The target is a cupin, a member of a family of small β-barrel proteins, from a Rhodospirillales bacterium.

Target sequence: MIGDFNEIDIEGGWETPEGYPPTVGSKILSGGLDEANRTGRCTLLMRYLPGTDDPRVLSHDFFEEVWVLDGEMDWLDADGGIVQHIPKNSYVCRPPHVPHGPFRSKTGCLILVNFYYADEGE

The binder is a helical minibinder of 68 residues.

Starting sequence: SELEELIEIYREILKELEEFAQEVQAEEAASGEGDEELKELYKAVISVMQEVGRAFIEALREAEEEQQ

The two are predicted to dock like this:
Amino acid sequence: MIGDFNEIDIEGGWETPEGYPPTVGSKILSGGLDEANRTGRCTLLMRYLPGTDDPRVLSHDFFEEVWVLDGEMDWLDADGGIVQHIPKNSYVCRPPHVPHGPFRSKTGCLILVNFYYADEGE
Amino acid sequence: SELEELIEIYREILKELEEFAQEVQAEEAASGEGDEELKELYKAVISVMQEVGRAFIEALREAEEEQQ
Repeated sequence: MIGDFNEIDIEGGWETPEGYPPTVGSKILSGGLDEANRTGRCTLLMRYLPGTDDPRVLSHDFFEEVWVLDGEMDWLDADGGIVQHIPKNSYVCRPPHVPHGPFRSKTGCLILVNFYYADEGE
Repeated sequence: SELEELIEIYREILKELEEFAQEVQAEEAASGEGDEELKELYKAVISVMQEVGRAFIEALREAEEEQQ
């Protein structure tokens, strides 16, 4: 999907990423990561079906930017209380190793995600 | 710098906590339904990860401001 505008079929072609609940799907829009060599970038869509619950707290050794295109999600504390409600048009940039989660989406959401390795300054 | 050293300390702590959280979650899955001690341990671990994570973010923000 480089160079031209493309219509994205948001109704199908979703694949559940490893370790995610089956209610979460993703599709790569462009690029890819090479985690072994710590290079690359990718842009992907993730779709959370209504009722998605992901109890994990995770981090990555690359940057992650997220934009909520539609719907909503909640960031939770350990007891399931809402730390932050995350509506449509919310944005975050997570530098490497910043932990994230747990998350829940009662009504479902569609998010745009960008992963990338960047040189660290001295 | 003291700030850069602090950031690295938080990074190492968060890596250790994530590894431990994964071990607890795997043990909980293997033990089957109803191991309440492992469930409470997991909650405690992720609660600490969230607290240390907030401190890590604040340190990162401070470092970014110093570089403007």

The site consists mostly of target loops: one around V57, L58 and S59, another around A78 and D79, and a proline-rich stretch from P95 to P102. The target's W75 and L76 lie in a strand. All structures and outcomes here come from computation, and none has been measured. Each mutant is built on, and compared with, the parent sequence, meaning the best design up to that point.

## Mutant 1: L60→A

Q: Binder L60, on helix 2, rests against the target's P95. What does L60→A do?

A: It ranks far worse and is dropped. No reliable bound arrangement emerges. Alanine is probably too short to cover the proline ring as leucine does.

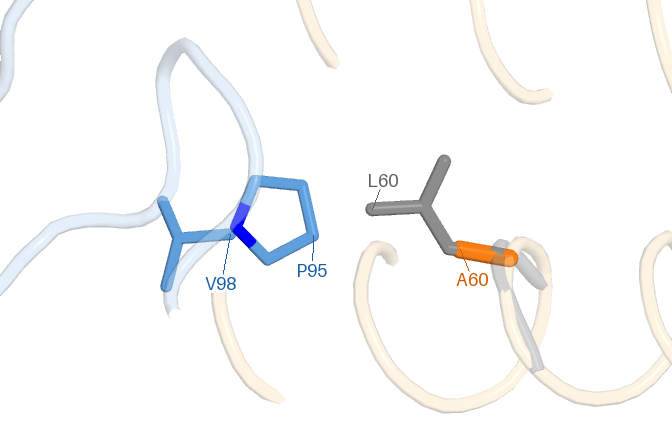
L60→A near target P95 and V98, with the old side chain gray, the new one orange and target residues blue. Each close-up shows one of several predicted models, with close polar atoms joined by dashes; the text counts only contacts that most of the models share.

## Mutant 2: I57→V

Q: Binder I57, on helix 2, touches the target's V98. How does I57→V fare?

A: The replacement is predicted to be beneficial and enters the parent sequence. Valine still meets target V98, and binder E18 now also packs against target S59. Removing one carbon may let the helices settle more comfortably while keeping the patch hydrophobic.

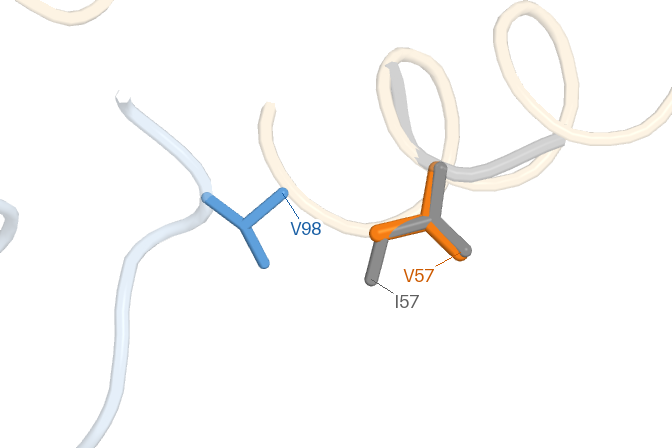
I57→V beside target V98.

## Mutant 3: K43→E

Q: Binder K43, on helix 2, grazes the target's A78 and D79. What follows from reversing its charge with K43→E?

A: A large predicted loss follows, so lysine stays. Glutamate finds no lasting partner. Binder E18 and Y42 lose hydrogen bonds to the backbone of target S59 and P55, respectively, while binder L14 and E18 gain contact with target H97. Repulsion from target D79 plausibly shifts the binder.

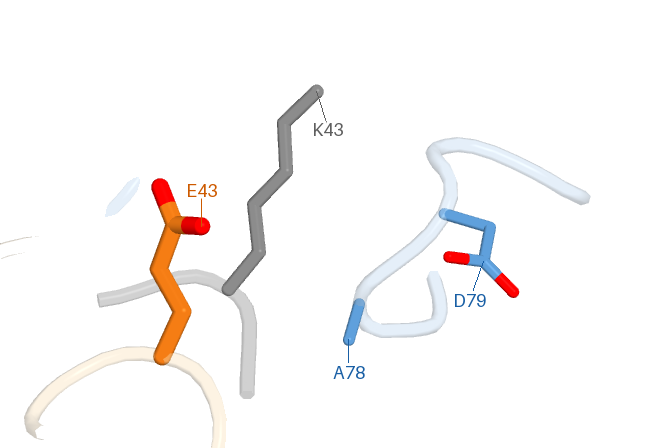
K43→E with target A78 and D79.

## Mutant 4: R11→N, L14→S, K15→E

Q: On binder helix 1, R11 and K15 lie against the target's H97, and L14 against its P99. What happens with R11→N, L14→S and K15→E?

A: The set is computed to be strongly unfavorable and is discarded. The binder can no longer be placed with confidence. Shorter polar side chains probably offer the two rings too little surface, though no single replacement can be blamed.

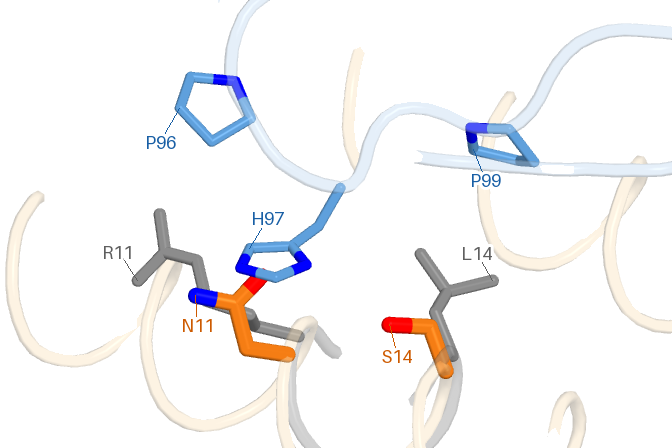
R11→N and L14→S laid onto the parent's pose, near target P96, H97 and P99.

## Mutant 5: G53→Y, V57→Y

Q: On binder helix 2, G53 brushes the target's P99 and V57 meets its V98. How do G53→Y and V57→Y compare?

A: They rank far worse, leaving the parent sequence unchanged. The model finds no convincing complex. This face of the helix lies close to the target loop, so one or both rings may lack room.

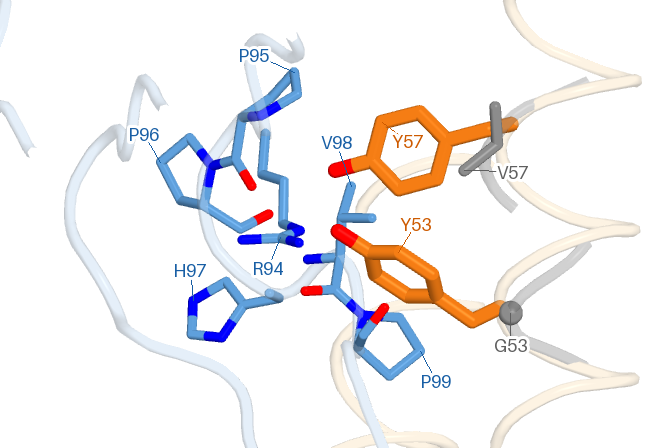
G53→Y and V57→Y superimposed on the parent's pose, with target R94 through P99.

## Mutant 6: E18→M, A55→Q, F56→Y

Q: Binder E18, on helix 1, touches target L58 and hydrogen-bonds to target S59. On helix 2, A55 has no regular partner and F56 contacts target H97 and V98. What comes of E18→M, A55→Q and F56→Y?

A: This mutant ranks better, and all three replacements carry forward. M18 trades hydrogen bonds for packing along target V57, L58 and S59. Y56 keeps the ring's contacts and adds a hydrogen bond to the backbone of target P96. Q55 stays off the interface, while binder M49 reaches target P99. The broader nonpolar contact, the new hydroxyl or both could be responsible.

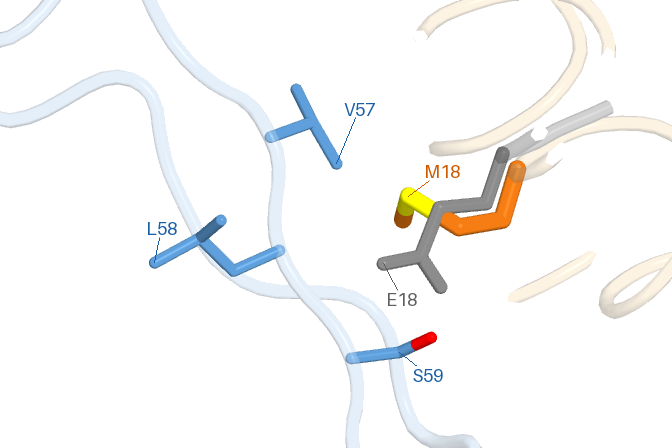
E18→M alongside target V57, L58 and S59.

## Mutant 7: M18→L, K43→W

Q: Binder M18 spans target V57 to S59, and binder K43 leans on target A78. What is the effect of M18→L with K43→W?

A: The pair is predicted to be deleterious and is not kept. L18 only skims target V57 and S59. W43 reaches target P55, A78 and P102, but binder I46 loses target A78 and binder M49 loses target P99. Leucine may lack the reach, or tryptophan may displace its neighbors.

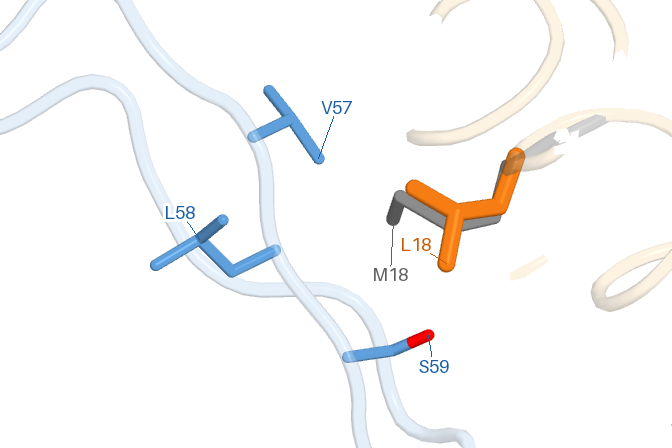
M18→L next to target V57, L58 and S59.

## Mutant 8: Q25→E, Y42→W, S47→F

Q: Binder Q25, on helix 1, grazes target R56. On helix 2, Y42 hydrogen-bonds to the backbone of target P55 and V57, and S47 brushes target A78. What about Q25→E, Y42→W and S47→F?

A: They are predicted to be neutral, and the parent sequence stands. E25 settles against target R56, and binder Q50 against target W75. W42 gives up the hydrogen bonds, and both new rings make only glancing contact. Small gains and losses may cancel.

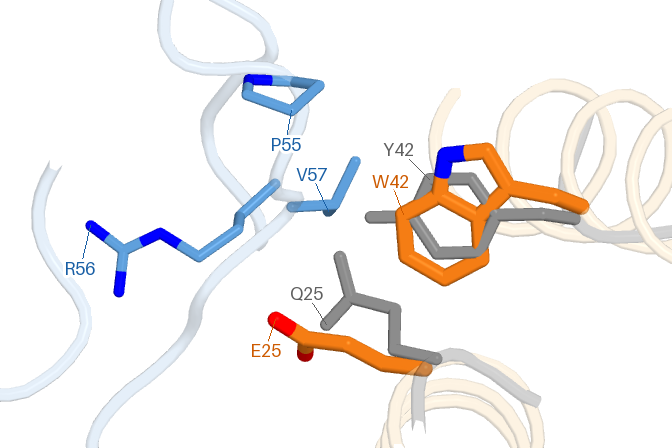
Y42→W and Q25→E with target P55, R56 and V57.

## Mutant 9: R11→S, M49→R

Q: Binder R11 contacts target H97, while M49, on helix 2, touches target V57 and P99. Where do R11→S and M49→R lead?

A: The mutant ranks far worse and is set aside. Its placement on the target is uncertain. Burying a charge between nonpolar residues is probably costly, and shortening residue 11 may contribute.

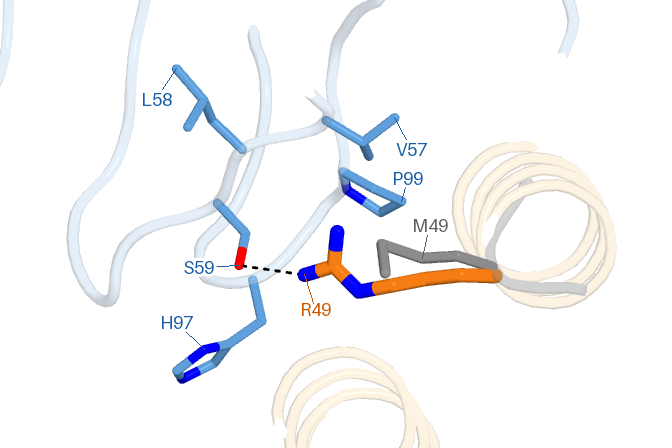
M49→R among target V57, L58, S59, H97 and P99.

## Mutant 10: K15→S, I46→M

Q: Binder K15 lies against target H97, and I46, on helix 2, against target V57 and A78. How do K15→S and I46→M perform?

A: They bring a large predicted loss, and neither is retained. S15 loses touch with the target, whereas M46 keeps isoleucine's partners and adds target P102. Uncovering target H97 is a plausible cause, but flexible methionine could also fit less well.

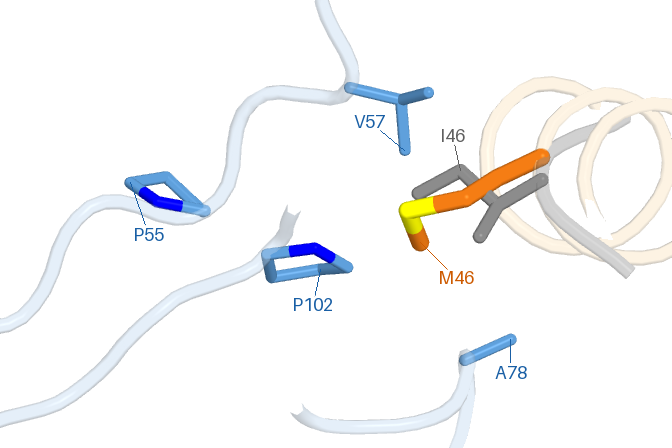
I46→M near target P55, V57, A78 and P102.

## Mutant 11: A44→E

Q: Binder A44, on helix 2, makes no consistent contact with the target. Does A44→E change anything?

A: It ranks about the same and is not adopted. Glutamate makes no lasting contact either, so it probably faces solvent.

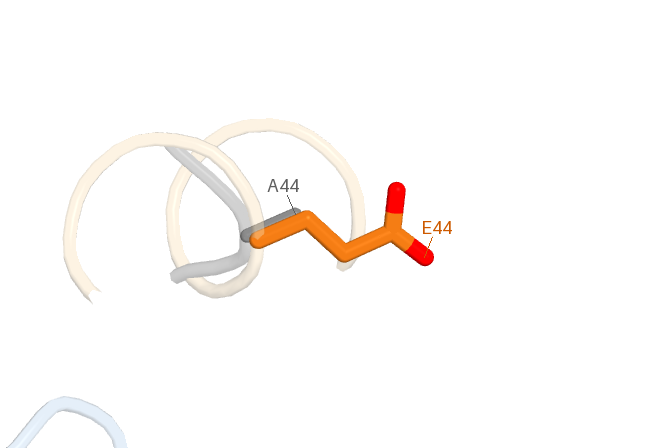
A44→E, with no target residue near enough to draw.

## Mutant 12: L6→R, Y42→R

Q: Binder L6, on helix 1, lies outside the interface, and binder Y42 hydrogen-bonds to the backbone of target P55 and V57. What do L6→R and Y42→R do?

A: They are computed to be favorable and join the parent sequence. Neither arginine holds on to the target, so direct contacts do not explain this. Elsewhere, binder K43 forms a salt bridge with target D79, and binder Q25 meets target R56 and hydrogen-bonds to the backbone of target V57. Binder M49 loses target P99. Added positive charge may suit this acidic target.

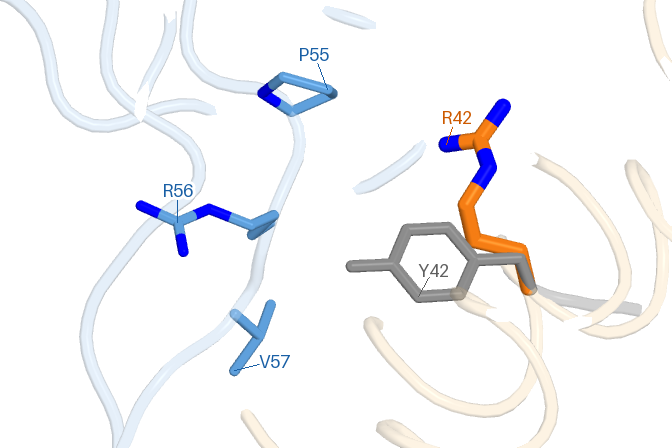
Y42→R beside target P55, R56 and V57.

## Mutant 13: K15→I, M49→L

Q: Binder K15 touches target H97, and binder M49 touches target V57. How do K15→I and M49→L rank?

A: They come out about level with the parent sequence, which is retained. Both new side chains keep the old partners, although binder Y56 loses its hydrogen bond to target P96 and its contact with target H97. Position 15 may depend more on hydrocarbon surface than on charge.

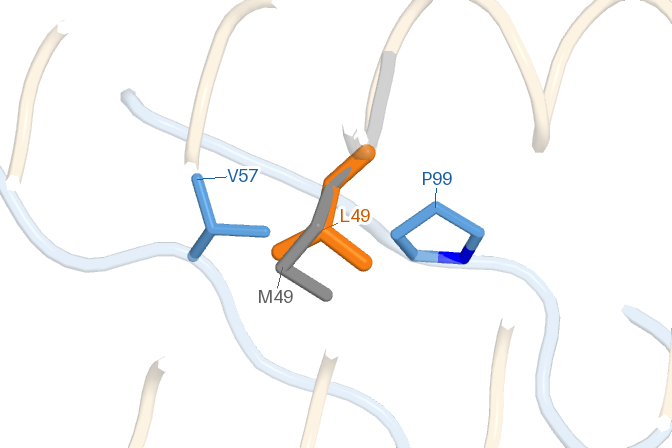
M49→L with target V57 and P99.

## Mutant 14: S47→Y, Q50→K, L60→N

Q: On binder helix 2, S47 skims target A78 and L60 covers target P95. Between them, Q50 touches target W75 and hydrogen-bonds to the backbone of target L76 and G101. What results from S47→Y, Q50→K and L60→N?

A: The combination is predicted to be strongly deleterious and is dropped. No dependable complex is found. Lysine cannot both donate and accept hydrogen bonds as glutamine does. Still, given the result of L60→A, losing that leucine might be enough by itself.

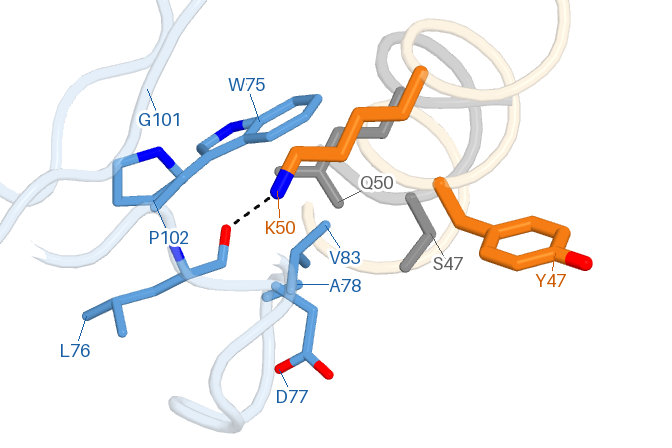
Q50→K and S47→Y near target W75, L76, A78 and G101.

## Mutant 15: R11→E, L14→S

Q: Binder R11 and L14 rest on target H97 and P99, respectively. What happens with R11→E and L14→S?

A: The mutant ranks worse, so the parent sequence stays. E11 still touches target H97, and S14 hydrogen-bonds to that residue's backbone instead of covering target P99. Binder Q25 loses its bond to target V57. The new polar contact apparently fails to repay the lost packing, and the negative charge may also hurt.

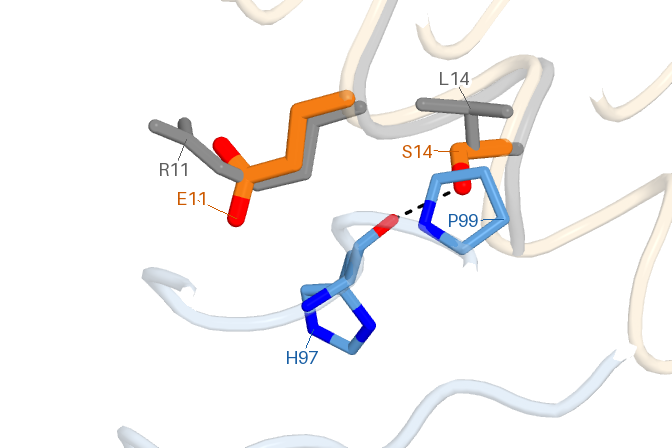
L14→S and R11→E by target H97 and P99.

## Mutant 16: M18→F, A21→L

Q: On binder helix 1, M18 runs along target V57, L58 and S59, while A21 has no stable contact. What do M18→F and A21→L bring?

A: They bring a predicted gain, and both are kept. F18 covers target L58 and S59, and L21 takes over the contact with target V57. Binder Q25 lets go of target R56 and V57, and binder I46 of target P102. Sharing the loop between two hydrophobic side chains probably outweighs those losses.

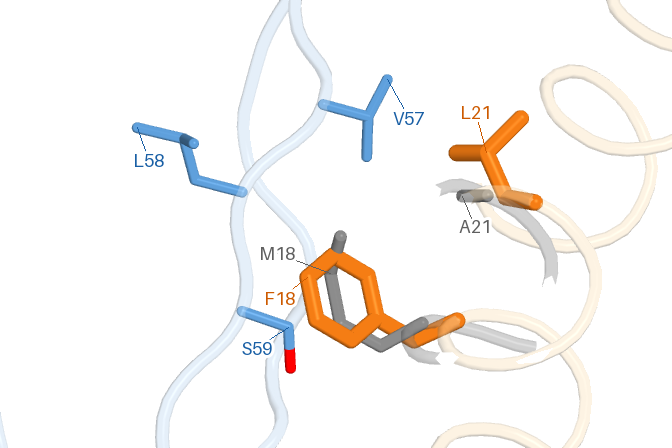
M18→F and A21→L with target V57, L58 and S59.

## The resulting design

Mutant 16 is the best overall and ranks far better than the start, with a confidently predicted interface. It carries L6→R, E18→F, A21→L, Y42→R, A55→Q, F56→Y and I57→V.

Final sequence: SELEERIEIYREILKELFEFLQEVQAEEAASGEGDEELKELRKAVISVMQEVGRQYVEALREAEEEQQ

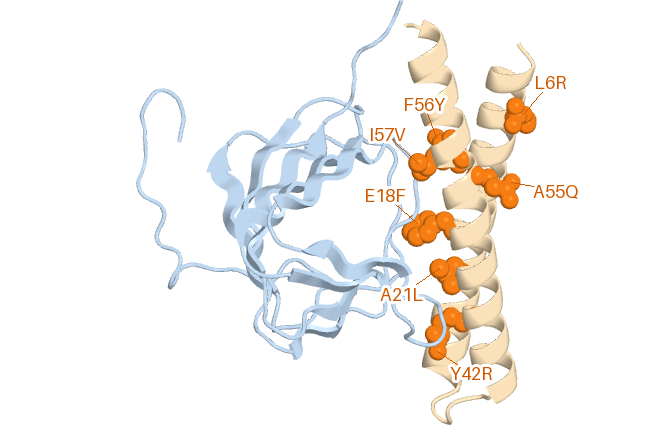
The final complex, with the target pale blue, the binder pale orange and side chains that differ from the start as orange spheres.

## What this target wants

The predictions favor a largely hydrophobic face across both binder helices. At the target's P95 to P99 loop, they favor leucine at binder positions 14 and 60, a compact valine at 57, and side chains at 11 and 15 large enough to reach target H97. Around target V57 and L58, they favor nonpolar residues at binder positions 18, 21, 46 and 49. Polar contacts complete the modelled interface: binder Q50 and Y56 bond to target backbone, and binder K43 pairs with target D79.

The clearest things to avoid in the binder are glutamate at 43 and alanine at 60, each tested alone. Combined replacements argue, less directly, against bulky rings at 53 and 57, a charge at 49, and short polar side chains at 11, 14 and 15.